The target is the lichenan-specific phosphotransferase enzyme IIA component from Bacillota.

Target sequence: MVDENSIFEIIAYGGNARAKAYEAIERAKNGDFDMAEKHLKEADDEMHKAHDVQTRIIQEEAQGIKQELSVLLVHAQDHLMTAMAERTLIENLIDLYRRVQELEAELKAIKRCCGDEKTDR

Starting nanobody (VHH), numbered sequentially along the chain: EVQLVESGGGLVQPGGSLRLSCAASGLTFSLSYMSWVRQAPGKGLEWVATISSWDDRIDYVDSVKGRFTISRDNAKKSLYLQMNSLRAEDTAVYYCAKGWFSPEYIRYRGQGTLVTVSS

In silico complex, binder last:
Amino acid sequence: MVDENSIFEIIAYGGNARAKAYEAIERAKNGDFDMAEKHLKEADDEMHKAHDVQTRIIQEEAQGIKQELSVLLVHAQDHLMTAMAERTLIENLIDLYRRVQELEAELKAIKRCCGDEKTDR
Amino acid sequence: EVQLVESGGGLVQPGGSLRLSCAASGLTFSLSYMSWVRQAPGKGLEWVATISSWDDRIDYVDSVKGRFTISRDNAKKSLYLQMNSLRAEDTAVYYCAKGWFSPEYIRYRGQGTLVTVSS
Repeated sequence: MVDENSIFEIIAYGGNARAKAYEAIERAKNGDFDMAEKHLKEADDEMHKAHDVQTRIIQEEAQGIKQELSVLLVHAQDHLMTAMAERTLIENLIDLYRRVQELEAELKAIKRCCGDEKTDR
Repeated sequence: EVQLVESGGGLVQPGGSLRLSCAASGLTFSLSYMSWVRQAPGKGLEWVATISSWDDRIDYVDSVKGRFTISRDNAKKSLYLQMNSLRAEDTAVYYCAKGWFSPEYIRYRGQGTLVTVSS
């Protein structure tokens, strides 16, 4: 039987991971990519804890301990899987914000170049 | 466009060693979880190993623990698999992949590199 504490640990660690990953997006949105990566690392640390709990449950079943399925356990597993998927999407969003910052810098350089040429006139 | 190019495969005797390399482009390598997966002749994909973005979490399938070492070099956007004490059952096409611990998260993989372990 799956311990109720294990179910709540998956939910809690998964929720913490999700919260930290979204903090990473907000930092990247504001151009603070050092802090964005720090928050994403913190998210990964929490997600690893949730994954370890899930792995323990799977190993017990492989050893012949039948796990009783409940709606709460299914919800906890879904919570972890969606957090992992969101982490993957968030890394892509961080990349996108970094590319946007690069493009803005290139545009400013073009404007300075064009502006200097116009001052000759 | 994401490109993953594997290399380093070949024919090796049981007990031998090989080092696989994967050159990655078109993705933010330093933020990606990277994996090795393999496909033995006539079988489905088997997950082999995963390394986290900051290489602080590494996981292996039980059959390769102690024999294989996954590593990464984020500056070179490269993923590696050191395979020691090779066995006949390690014969497979090895793929570098972006994704977590499970084949359903494998969105990008290369053409693979063949490892044949035979006397």

All structures here are predictions, and every binding outcome is computed from their interfaces rather than measured.

The T28→D/W54→Q candidate shows greatly reduced predicted binding compared with the starting design, which serves as the parent. In the parent, binder T28 in CDR1 hydrogen-bonds to target D95, and binder W54 in CDR2 lies against target L40 and K41. The candidate cannot be placed reliably on the target. Aspartate could repel D95 and glutamine gives up a broad ring, but the two effects cannot be separated here.

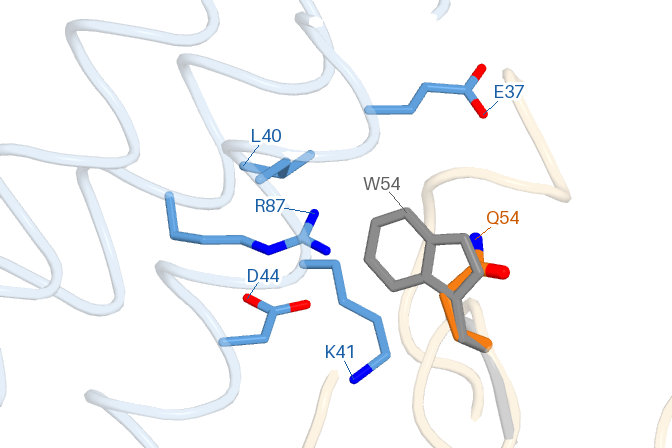
W54→Q overlaid on the parent's pose, with the old side chain gray, the new one orange, and target E37, L40, K41, D44 and R87 blue. Dashes in these pictures mark polar contacts in a single prediction; the description keeps to bonds found in a majority of the models.

W54→R on the binder: predicted binding sharply down against the parent. With this mutation alone, the model no longer settles on a bound arrangement. Tryptophan covers target L40 and the hydrocarbon stretch of K41, whereas arginine offers less nonpolar surface and would bring a positive charge toward that lysine. Either could account for the loss.

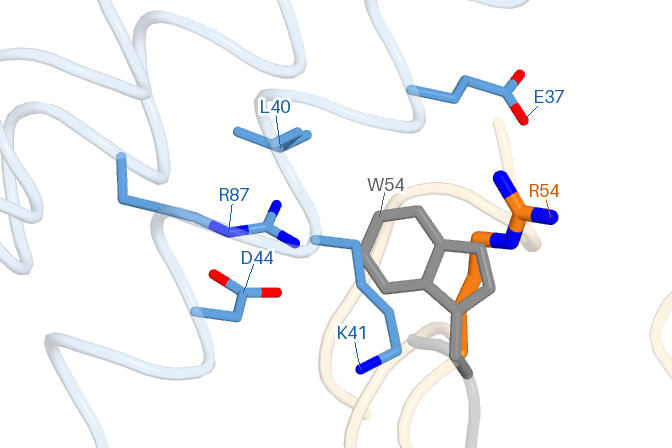
W54→R overlaid on the parent's pose, near target L40 and K41.

If the binder takes on T28→K/S53→N, its engagement with the target will likely be severely impaired. The parent's T28 and S53 hydrogen-bond to target D95 and R87, respectively. Lysine might in principle pair with D95, yet no dependable complex emerges. These sites may need short hydroxyl side chains, though either mutation could be responsible.

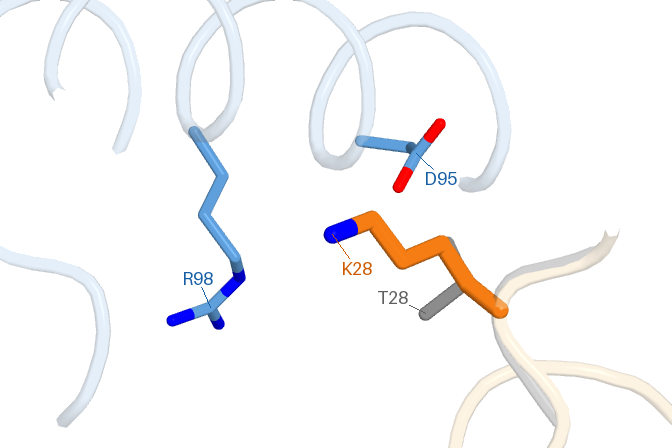
T28→K superimposed on the parent's pose, with target D95 and R98.

With R57→Y/W100→F, the binder is predicted to hold the target more strongly. In CDR2, R57 rests on target H48 and forms a salt bridge with target D52. Y57 gives up that charge pair, but packs against both residues and hydrogen-bonds to target H51 and D52. In CDR3, F100 keeps the tryptophan's contacts with target M47 and M84, and elsewhere binder Y33 gains packing against M47. Tyrosine's ring and hydroxyl plausibly suit the histidine and aspartate patch, although neither mutation is tested alone. This candidate becomes the parent.

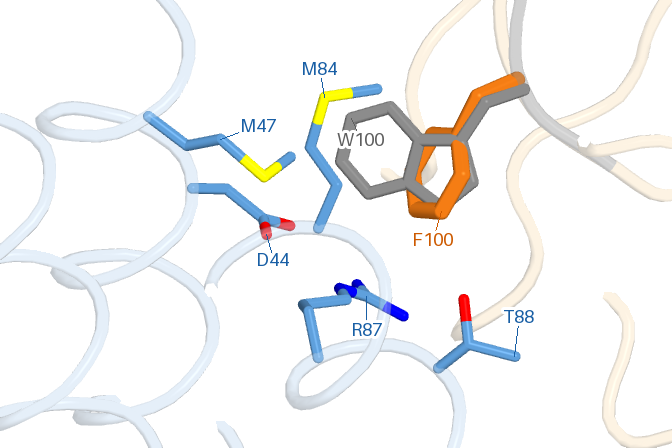
W100→F among target M47, M84, R87 and T88.

The W54→D candidate is set against the new parent, and its modelled binding is far inferior. Binder W54 touches target E37, L40 and K41 in the parent, while the aspartate version has no trustworthy placement. A possible charge pair with K41 apparently cannot replace the ring's packing, and nearby E37 may repel the acid.

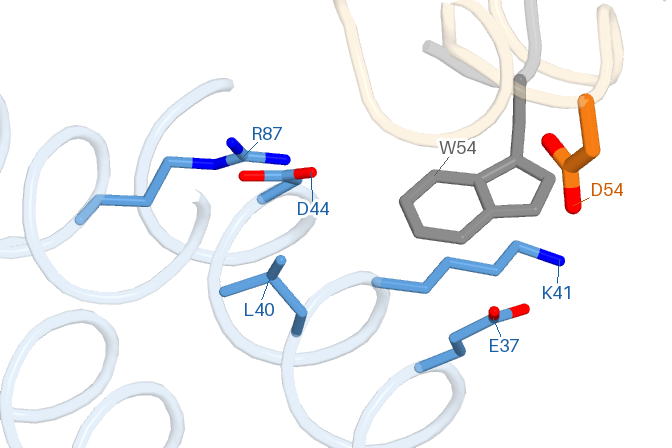
W54→D beside target E37, L40 and K41.

The W54→M/F100→P candidate shows much weaker predicted binding. It removes the binder's rings from two target patches, E37/L40/K41 and M47/M84, and its position on the target becomes uncertain. Methionine is nonpolar but narrow and flexible, and proline is short and could bend CDR3. How the loss divides between them is unknown.

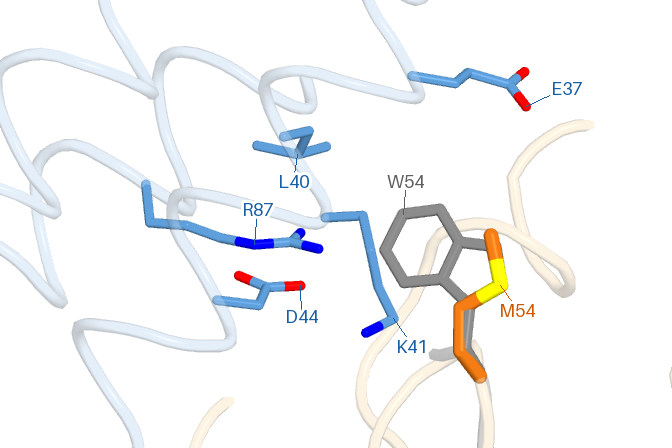
W54→M laid onto the parent's pose, with target E37, L40 and K41.

S32→G/S52→E on the binder: computed binding far below the parent's, with no reliable complex to inspect. Glycine removes the CDR1 hydroxyl at a position that hydrogen-bonds to target E91. Binder S52 only grazes target H48, but a longer, charged glutamate could crowd that spot or be repelled by target D44. Both explanations remain open.

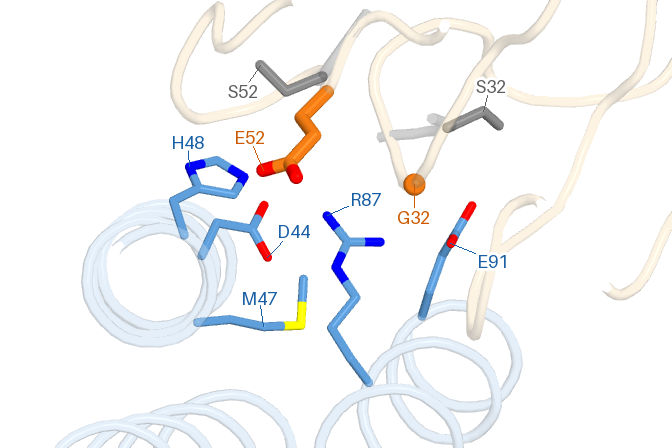
S32→G/S52→E overlaid on the parent's pose, with target D44, H48, R87 and E91.

If the binder takes on L31→K/Y105→L, its engagement is expected to be badly impaired. The parent's L31 in CDR1 lies against target E37 and E91 and hydrogen-bonds through its backbone to target R87, while Y105 in CDR3 rests on target M84. The candidate finds no convincing fit. Lysine looks like a match for the glutamates, but leucine may serve here by packing against their carbon chains. The accompanying mutation prevents a firm conclusion.

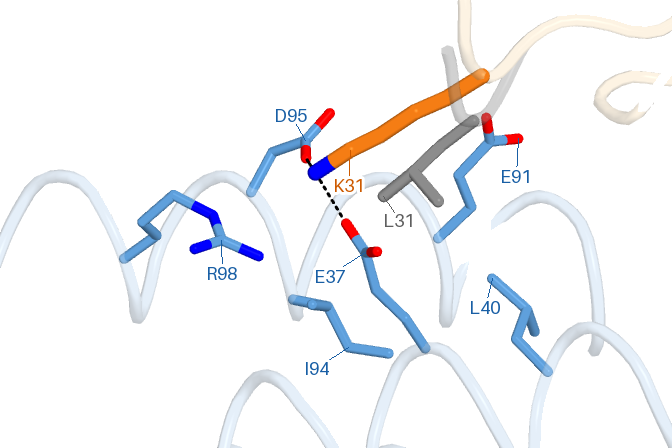
L31→K among target E37, L40, E91 and D95.

With S32→G/D59→E, the binder is predicted to attach far less strongly. In the parent, binder S32 hydrogen-bonds to target E91 and binder D59 just brushes target H51; the candidate's contacts cannot be read with confidence. Both candidates carrying G32 fare poorly, which suggests that the serine's bond or its restraint on the loop matters, though each has a second mutation.

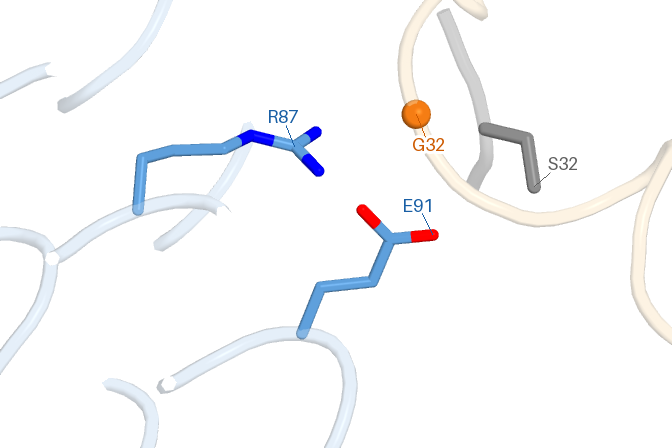
S32→G superimposed on the parent's pose, near target R87 and E91.

The Y105→V candidate is set against the parent, and its computed binding is about the same. Binder Y105 leans on target M84, whereas the shorter valine makes no consistent target contact. The tyrosine's packing therefore seems to bring little net benefit. The mutation is not carried forward.

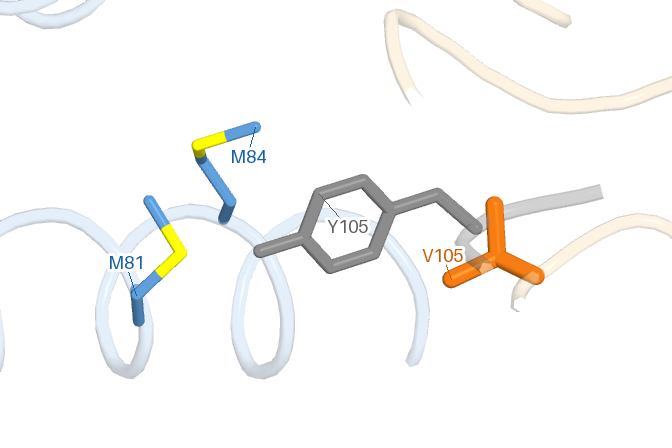
Y105→V with target M81 and M84.

The W54→V candidate shows a large drop in predicted binding and has no well-defined bound position. Valine is hydrophobic, but probably too short to span target E37, L40 and K41 as tryptophan does. Taken with the arginine and aspartate results, this suggests that binder position 54 needs size and a flat face as well as nonpolar character.

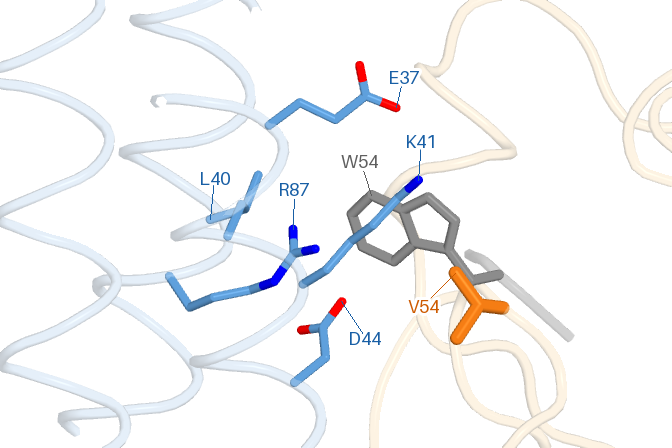
W54→V next to target E37, L40 and K41.

Y105→Q on the binder: predicted binding up against the parent. Where tyrosine touches target M84, glutamine lies against target M81. A slender, flexible side chain may fit this spot more easily than a ring while reaching farther than valine, although so small a contact change explains the gain only in part. Q105 joins Y57 and F100 in the new parent.

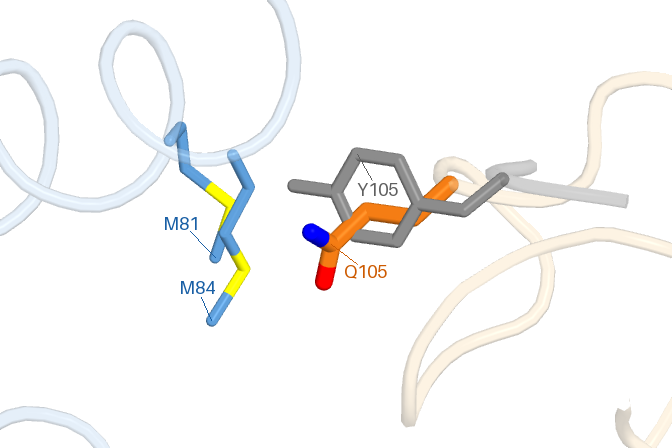
Y105→Q with target M81 and M84.

If the binder takes on F100→L, its modelled engagement is severely impaired. The parent's F100 sits against target M84, and with leucine the complex is no longer predicted with confidence. Both tryptophan and phenylalanine support a defined interface, so the site seems to need an aromatic ring, a shape that generally packs well against methionine.

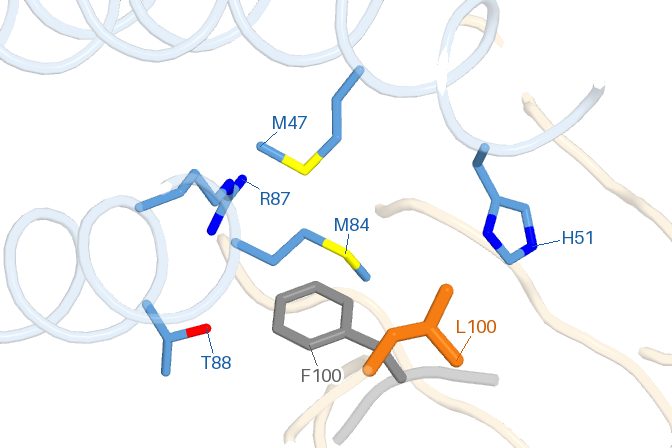
F100→L among target M47, H51, M84 and T88.

With D55→G/F100→Y, the binder is expected to grip the target more strongly. Y100 retains the ring's packing against target M84 and adds hydrogen bonds to the M84 backbone and to target T88. Binder position 55 in CDR2 has no persistent target contact as either aspartate or glycine. The new hydroxyl is the visible explanation, but glycine may also help by easing the loop's turn or removing a negative charge near an acidic surface. Both mutations pass into the parent.

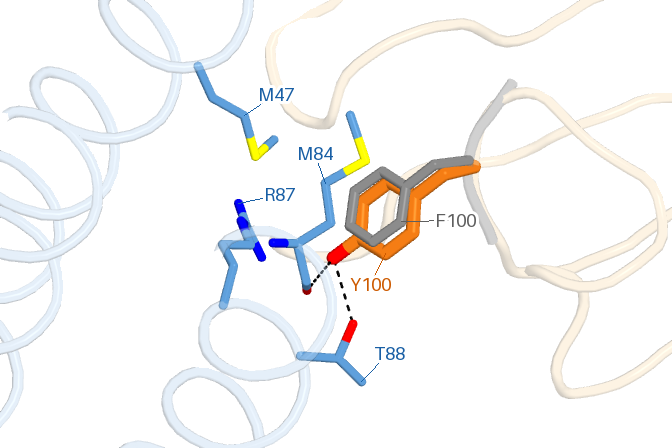
F100→Y among target M47, M84, R87 and T88.

The W54→D/Y100→W candidate is set against this parent, and its predicted binding is far inferior. Binder D54 keeps contact with target K41 and forms a salt bridge to it. W100 packs against target M47, M84 and R87 but lacks the tyrosine's hydrogen bonds. Elsewhere, binder Y33 loses its packing against M47, and binder S53 loses its bond to R87. The new charge pair and larger ring apparently cannot offset these losses, in line with the poor result for W54→D alone.

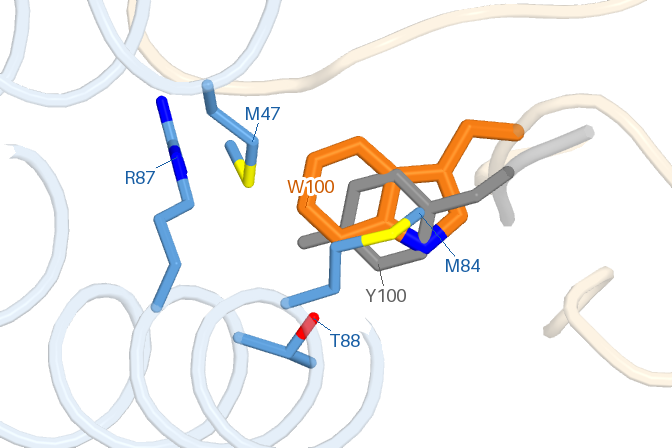
Y100→W with target M47, M84, R87 and T88.

The Y33→A/D56→P candidate shows greatly reduced computed binding and cannot be positioned with any certainty. The parent's Y33 in CDR1 hydrogen-bonds to target D44 and H48 and packs against both, as well as M47 and R87. Binder D56 forms a salt bridge with target K41, though it also sits near the like-charged target D45. Alanine strips away a richly connected ring, while proline removes the charge and may distort CDR2. Either could be costly.

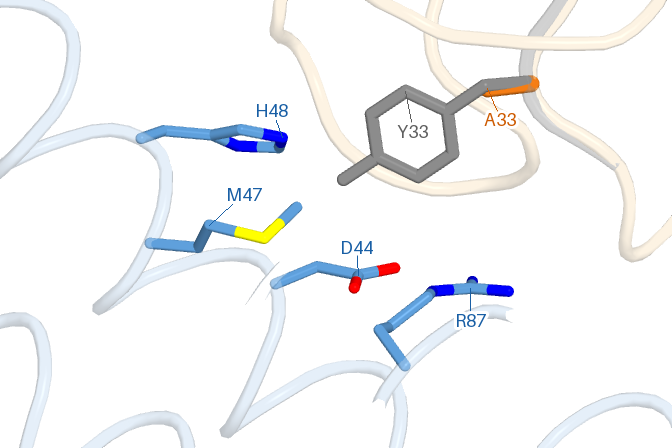
Y33→A laid onto the parent's pose, among target D44, M47, H48 and R87.

L31→I on the binder: predicted binding down against the parent. Isoleucine preserves the packing against target E37 and E91 and the backbone hydrogen bond to target R87, and it also reaches target L40. These contacts do not explain the decline. Branching closer to the backbone may suit CDR1 less well.

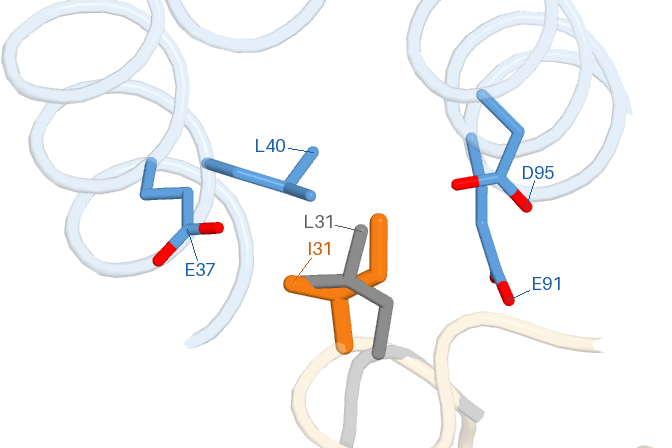
L31→I beside target E37, L40, E91 and D95.

If the binder takes on L31→I/Q105→G, its engagement is predicted to be greatly impaired. I31 makes the same contacts as in the single mutant, and binder K98 gains a hydrogen bond to target N92. In this parent, Q105 only skims target M81 and M84, and glycine has no lasting contact. The loss is larger than for L31→I alone, pointing to an added cost from G105, perhaps through a looser CDR3. The parent is retained.

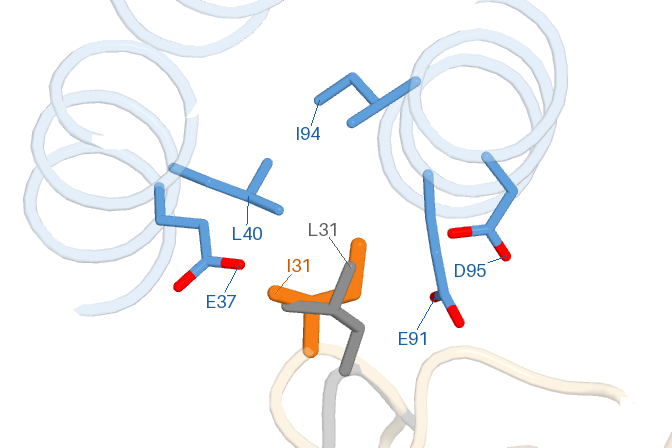
L31→I with target E37, L40, E91, I94 and D95.

The best design of the series is the D55→G/F100→Y candidate. Relative to the start it carries D55→G/R57→Y/W100→Y/Y105→Q, its predicted binding is far better, and its interface is modelled with confidence.

Final nanobody: EVQLVESGGGLVQPGGSLRLSCAASGLTFSLSYMSWVRQAPGKGLEWVATISSWGDYIDYVDSVKGRFTISRDNAKKSLYLQMNSLRAEDTAVYYCAKGYFSPEQIRYRGQGTLVTVSS

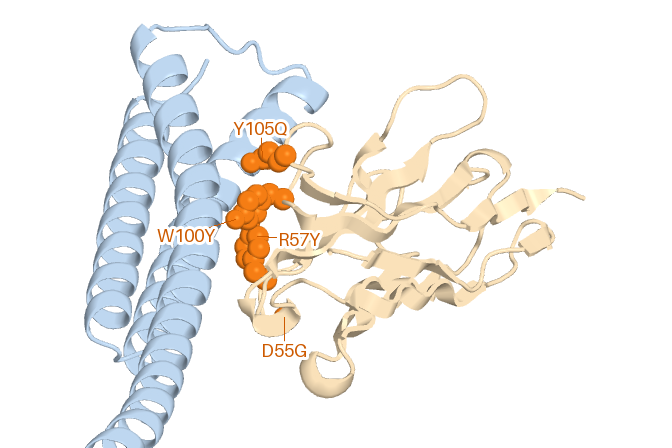
The whole final complex, with the target pale blue, the binder pale orange, and side chains that differ from the start as orange spheres.

On this target's helical face, the predictions favor aromatic side chains supported by hydrogen bonds. The clearest preferences are tryptophan at binder position 54, against target K41, and a ring at position 100, against target M84. The best design uses tyrosine at 100, which also bonds to target T88 and the M84 backbone. Binder Y33 covers target D44, M47, H48 and R87, binder Y57 meets target H48, H51 and D52, and binder F101, which is never varied, lies against target H51 and M84.

Around these rings, the favored design keeps short hydroxyl side chains at T28, S32 and S53, bonded to target D95, E91 and R87, respectively. Binder D56 and K98 form salt bridges with target K41 and E91, and binder D59 bonds to target H51, although no single mutation tests any of these polar contacts. Leucine is preferred to isoleucine at binder position 31, and glutamine to tyrosine or valine at 105.

The predictions disfavor small or charged replacements for binder W54 and nonaromatic residues at 100. On the weaker evidence of paired mutations, they also disfavor glycine at 32 or 105 and the loss of Y33. Trading a packed side chain for a seemingly complementary charge brings no predicted gain at 31 or 54, where fit appears to matter more.